Changing a minibinder against a bacterial thioesterase domain-containing protein

The target is a bacterial thioesterase domain-containing protein: MNTLADQFNARGADALPGHLGLVITHVSPTEVRSELGVKPTTMAPNGFLHAGSVVTLADTSCGYGCVANLPKDATGFTTIELKSNHLGTAREGTIDCVATPVHLGRTTQVWDATVTHRETGKTIALFRCTQMVLYPKA

The starting minibinder is: VEEAFDRFARLLEERGASPVIHAMARESFREYFSSPEAGSRAAAYEVLWEMKVHLRLQDPGISVSEFDDVLDELR

Here is the predicted structure of the unmutated complex.
């Protein structure tokens, strides 16, 4: 049977996450784990991992966590703020992301994500975003 | 715990969940009750939480509000 990770991967397959090869590996009430390969399609022209690829990994993971944790009667979300501090990079291998909720409110959610280079254990980025939760019209 | 799973399953039928959701629920619920964690409220919550998320993604026209009520009884 398909896991939530499988379902999210299928959902993103024809969009940006699938285009970059982003893979969700675990989904639970308290975290989303994911990975992305370091390869020419995720690199910047200077031969290092593109900062946008790192942001896509973290933002997608937080967004799926937000969807999985939407309150009653919510219909979705939109991201109103994100920030990434890029503390490392990579030229090969895999980057791993762990996204965890900071605030699961009725009208907003806040998520943290840490991106780590699998092979060296070094921190690639620290990420936080705020989502506005959407509801049907009254 | 068993009552929560029964209510969840009944809601899936009453709200017209897609066949793939019914198949997932049957397999997940059978696996839970065959496992060492059968009877655990925490484990039951995670199983039903996962099914609710599958439902929201697969059948977005179905409100999950009543399913959340079932989950709340396990917390």

Every structure here, and every gain, loss or tie, is computed rather than measured.

Problem: Is the variant changing binder serine 65 to threonine and aspartate 68 to arginine predicted to bind worse than the starting baseline?

Solution: Yes, worse. In helix 4, Asp68 rests against target Lys72, while Ser65 grazes target Lys72 and Asp73. Arginine may repel the lysine, but the variant cannot be placed reliably, and neither change is tested alone.

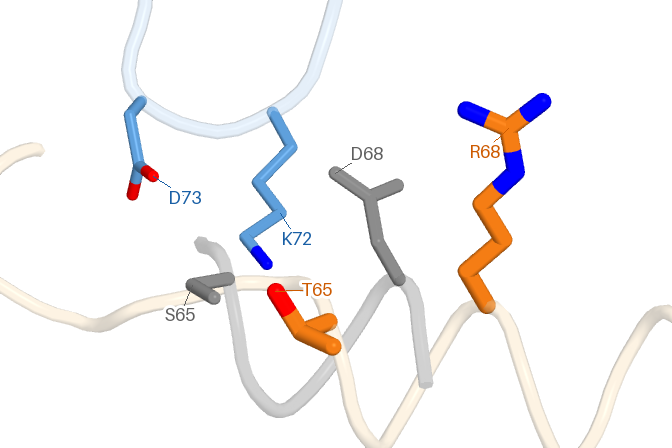
Serine 65 to threonine and aspartate 68 to arginine beside target Lys72 and Asp73, with old side chains gray, new ones orange and target residues blue. Each close-up shows one of several predicted models, with close polar atoms joined by dashes; only those that persist from model to model count as bonds in the text.

Problem: Should changing tryptophan 49 to tyrosine and leucine 57 to asparagine be avoided?

Solution: Yes, predicted binding drops sharply. From helix 3, Trp49 covers target Leu4, Val27, Ser28, Pro29 and Ala68, hydrogen bonding to the Ala68 backbone. Binder Leu57 meets target Gln7, Phe8 and Arg11. Smaller, more polar replacements may cover these surfaces poorly, though their placement is uncertain.

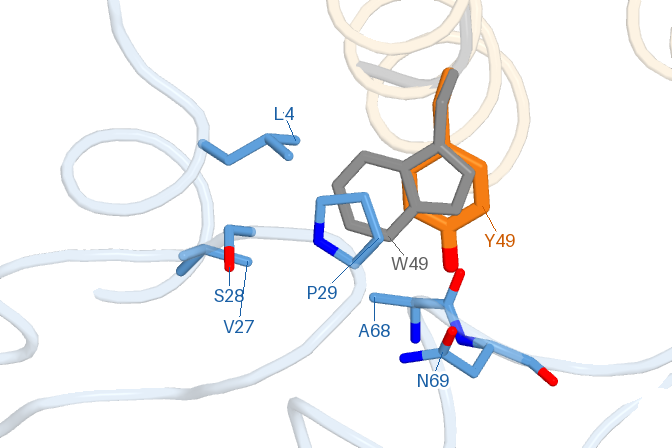
Tryptophan 49 to tyrosine, overlaid on the baseline pose near target Leu4, Pro29 and Ala68.

Problem: With aspartate 68 to threonine and aspartate 72 to methionine, is modelled binding stronger or weaker?

Solution: Much weaker. Binder Asp68 touches target Lys72, and binder Asp72 forms a salt bridge with it. No dependable complex emerges, plausibly because neutral replacements remove that charge attraction.

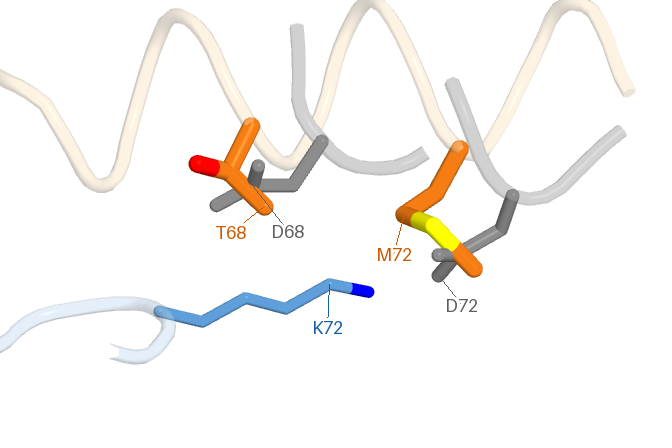
Aspartate 68 to threonine and aspartate 72 to methionine, overlaid on the baseline pose beside target Lys72.

Problem: Is alanine 23 to valine a gain-of-affinity change?

Solution: No, it reduces predicted affinity. Ala23, in helix 2, has no lasting target contact, and the variant's placement is unclear, so contacts do not explain this loss.

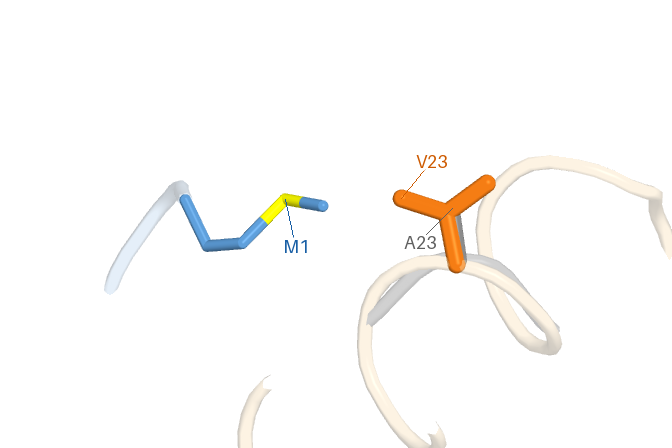
Alanine 23 to valine, overlaid on the baseline pose with target Met1.

Problem: Is the variant with glutamate 50 to phenylalanine and histidine 54 to valine worse at binding than the baseline?

Solution: Yes, it is predicted to be worse. Both original residues lie against target Leu4, and His54 also touches target Thr3 and hydrogen bonds with Gln7. The new arrangement is unresolved, but these nonpolar side chains cannot hydrogen bond, which may matter here.

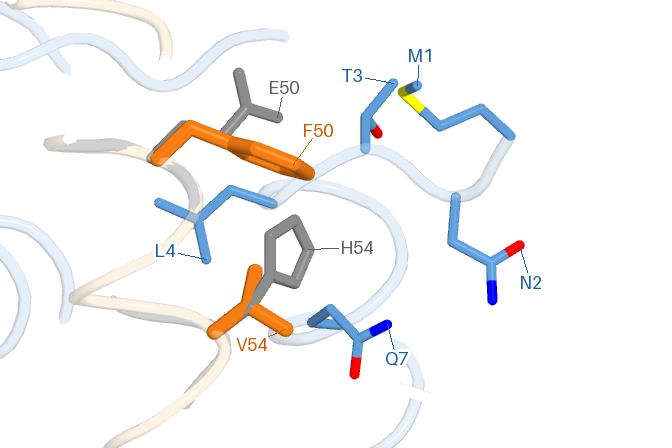
Glutamate 50 to phenylalanine and histidine 54 to valine near target Thr3, Leu4 and Gln7.

Problem: Should histidine 54 to glutamine be avoided?

Solution: No, it boosts predicted binding, and Gln54 enters the baseline. It still touches target Leu4 but trades hydrogen bonding with Gln7 for bonding to the target's Asn2 backbone. A flexible amide may reach that backbone more easily than a ring does. Elsewhere, binder Leu57 loses target Gln7 and Arg11, and binder Ser65 replaces Asp68 against target Lys72.

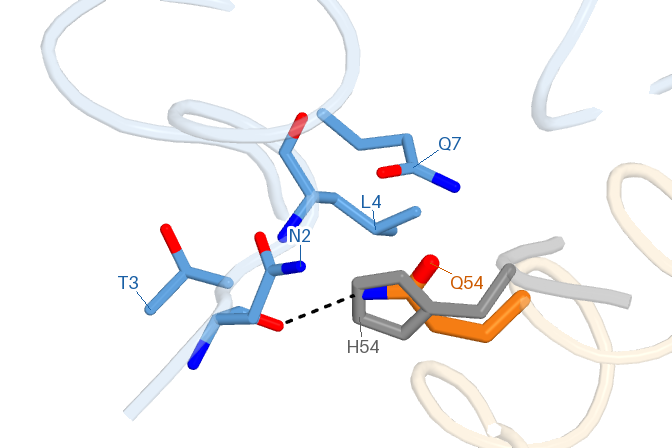
Histidine 54 to glutamine near target Asn2, Leu4 and Gln7.

Problem: Do tryptophan 49 to valine and glutamate 50 to methionine make a stronger or weaker predicted binder?

Solution: Far weaker, with no trustworthy bound structure. Valine is probably too small to span the target patch from Leu4 to Pro29 and Ala68. Methionine also lacks the polar group with which Glu50 can bond to the target's Leu4 backbone.

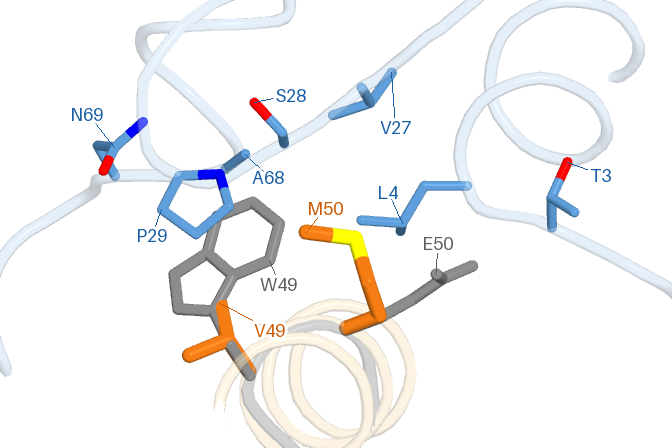
Tryptophan 49 to valine and glutamate 50 to methionine, overlaid on the baseline pose near target Leu4, Pro29 and Ala68.

Problem: Does pairing glutamate 31 to methionine with arginine 56 to phenylalanine gain affinity?

Solution: No, computed affinity falls steeply. Glu31 only brushes target Met1, whereas Arg56 hydrogen bonds to the target's loop backbone at Leu70, Pro71 and Ala74. Phenylalanine cannot donate such bonds, a possible cause, although the paired changes and uncertain structure leave this open.

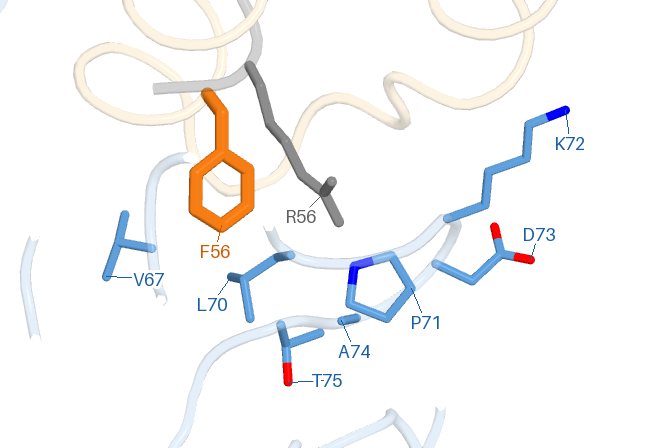
Arginine 56 to phenylalanine near target Leu70, Pro71 and Ala74.

Problem: Is the variant with glutamine 54 to valine and arginine 56 to tryptophan expected to bind worse than the baseline?

Solution: Yes, far worse. It removes the side chains that bond to the target backbone at Asn2 and along the Leu70 loop. Losing both attachments may be why it finds no convincing position.

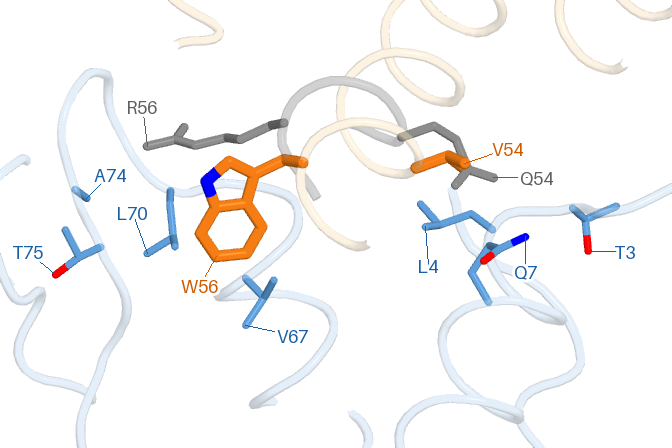
Glutamine 54 to valine and arginine 56 to tryptophan near target Leu4, Gln7 and Leu70.

Problem: Should glutamate 50 to aspartate with leucine 57 to isoleucine be avoided?

Solution: No, predicted binding improves, and both join the baseline. Asp50 keeps the bond to the target's Leu4 backbone and adds contact with Thr3, suggesting that a shorter acid fits more snugly. Ile57 gives up packing against target Phe8 and only skims Leu4 and Val67. Meanwhile, binder Glu27 reaches target Asn2, binder Glu46 bonds to target His26, and binder Arg56 swaps target Ala74 for Val67.

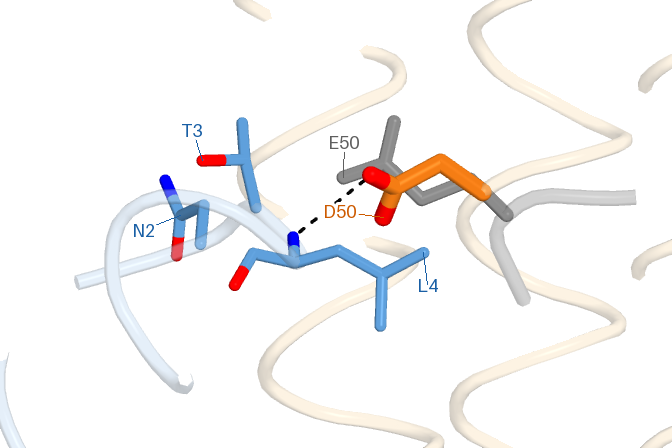
Glutamate 50 to aspartate near target Asn2, Thr3 and Leu4.

Problem: With tryptophan 49 to phenylalanine and isoleucine 57 to leucine, is predicted binding stronger or weaker?

Solution: Much weaker. Phe49 keeps target Ser28, Pro29 and Ala68 but loses Leu4 and Val27. Leu57 makes only glancing contact with target Leu4, Phe8, Arg11 and Val67. Reduced coverage might contribute, but the changes cannot be separated.

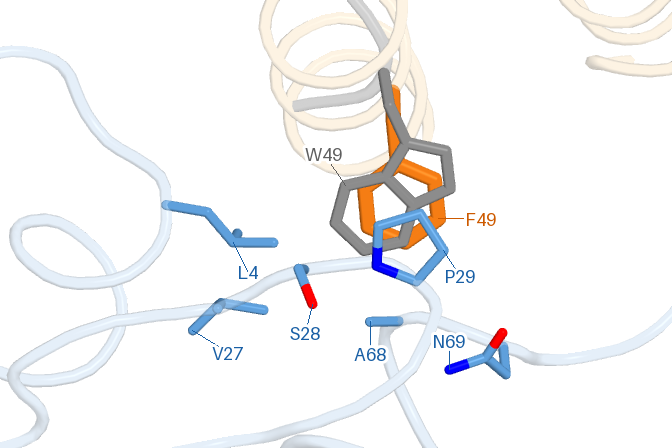
Tryptophan 49 to phenylalanine near target Leu4, Val27 and Pro29.

Problem: Does tryptophan 49 to phenylalanine with glutamine 58 to asparagine raise affinity?

Solution: No, it greatly reduces predicted affinity and leaves the complex poorly defined. The smaller ring offers less surface to the patch around target Pro29. Binder Gln58 has no persistent target contact, so its part is unexplained.

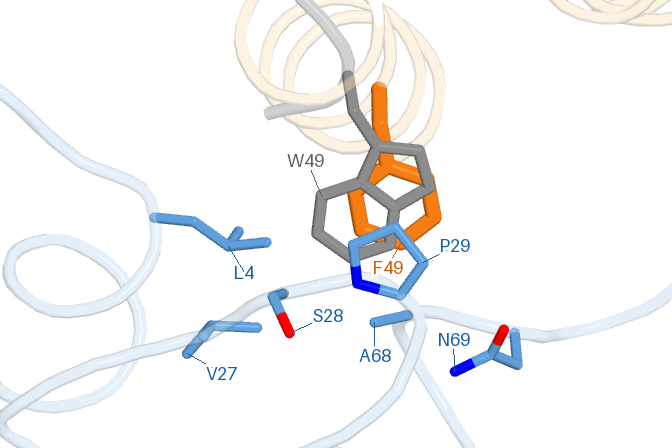
Tryptophan 49 to phenylalanine near target Ser28, Pro29 and Ala68.

Problem: Is the variant with methionine 24 to asparagine and tryptophan 49 to phenylalanine worse at binding than the baseline?

Solution: No, it is predicted to be better, and both changes carry forward. In helix 2, Met24 only grazes target Asn2 and Gln7, whereas Asn24 settles against Asn2, a fellow polar amide. Phe49 again loses target Leu4 and Val27, so that loss can evidently be tolerated. Binder Glu46 gains target Ser28, and binder Gln54 gains target Gln7. The differing Phe49 outcomes suggest that the accompanying change matters greatly, although Asn24 is never tested alone.

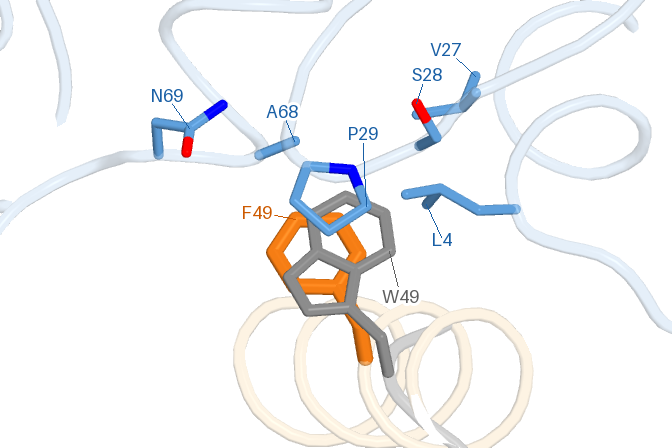
Tryptophan 49 to phenylalanine near target Leu4, Ser28 and Ala68.

Problem: Should glutamate 27 to glutamine with isoleucine 57 to valine be avoided?

Solution: Yes, modelled binding drops heavily. Glu27 lies against target Asn2, and Ile57 lightly touches target Leu4, Phe8 and Val67. One change removes a charge and the other trims nonpolar surface, but without a reliable structure the size of the loss remains unexplained.

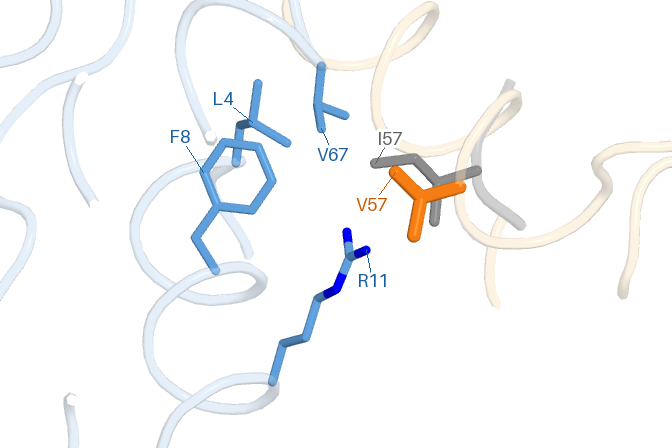
Isoleucine 57 to valine near target Leu4, Phe8 and Val67.

Problem: Do phenylalanine 49 to tryptophan and arginine 56 to methionine make a stronger or weaker predicted binder?

Solution: Neither, it is about on par, and the baseline stays. Trp49 regains target Leu4 and Val27, while Met56 loses arginine's backbone bonds and merely brushes target Leu70. Broader packing may offset the missing hydrogen bonds.

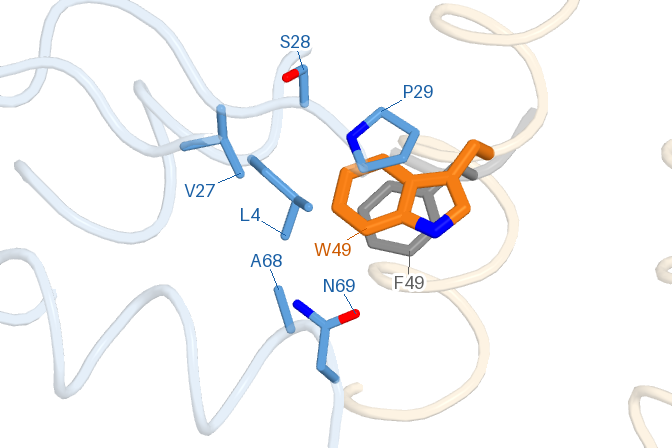
Phenylalanine 49 to tryptophan near target Leu4, Val27 and Pro29.

Problem: Is aspartate 50 to glutamate a gain-of-affinity change?

Solution: No, it sharply reduces computed affinity. Glu50 still touches target Leu4 but loses the backbone bond and the Thr3 contact. Binder Asn24, Glu27 and Ser28 also lose their contacts with target Asn2. Because this lone change preserves charge, the likely cause is length, with the longer side chain disturbing the target's N-terminal loop.

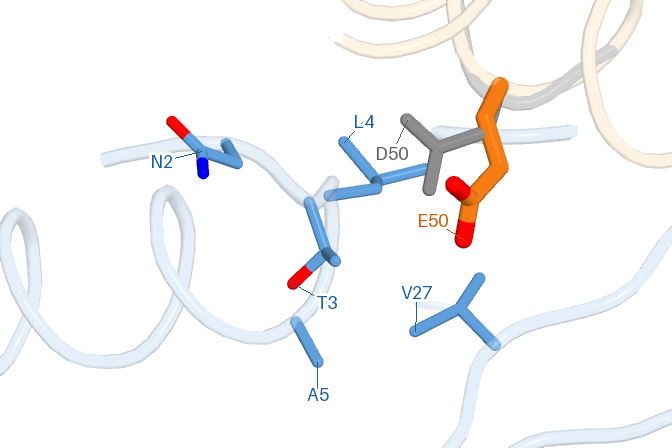
Aspartate 50 to glutamate near target Asn2, Thr3 and Leu4.

The best design carries Asn24, Phe49, Asp50, Gln54 and Ile57 and is predicted to bind far better than the start: VEEAFDRFARLLEERGASPVIHANARESFREYFSSPEAGSRAAAYEVLFDMKVQLRIQDPGISVSEFDDVLDELR

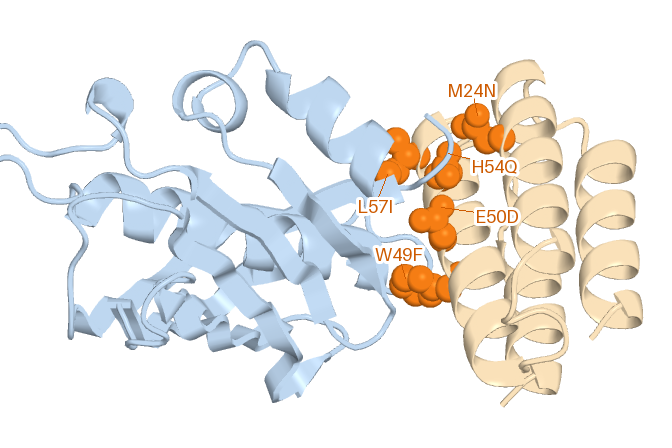
The final complex, with the target pale blue, the binder pale orange and changed side chains as orange spheres.

The predictions favor polar binder side chains around the target's N-terminal loop: short Asp50 at the Leu4 backbone, Gln54 at the Asn2 backbone, and binder Asn24, Glu27, Ser28 and Glu31 around target Asn2. Asp50 and Gln54 have the clearest support, since each is compared through a single change.

They also favor an aromatic ring at binder position 49 over target Pro29 and Ala68, either phenylalanine or tryptophan depending on the other changes. Nonpolar binder Val53 covers target Leu4 and Ala68, binder Glu46 bonds to target His26, and binder Arg56 donates hydrogen bonds to the target's Leu70 loop.

They disfavor lengthening binder Asp50 or placing valine at 23. Less certainly, because the evidence comes from pairs, they disfavor valine or tyrosine at 49, nonpolar residues at 50 and 54, aromatics at 56, replacing Ile57, and removing the acids that face target Lys72.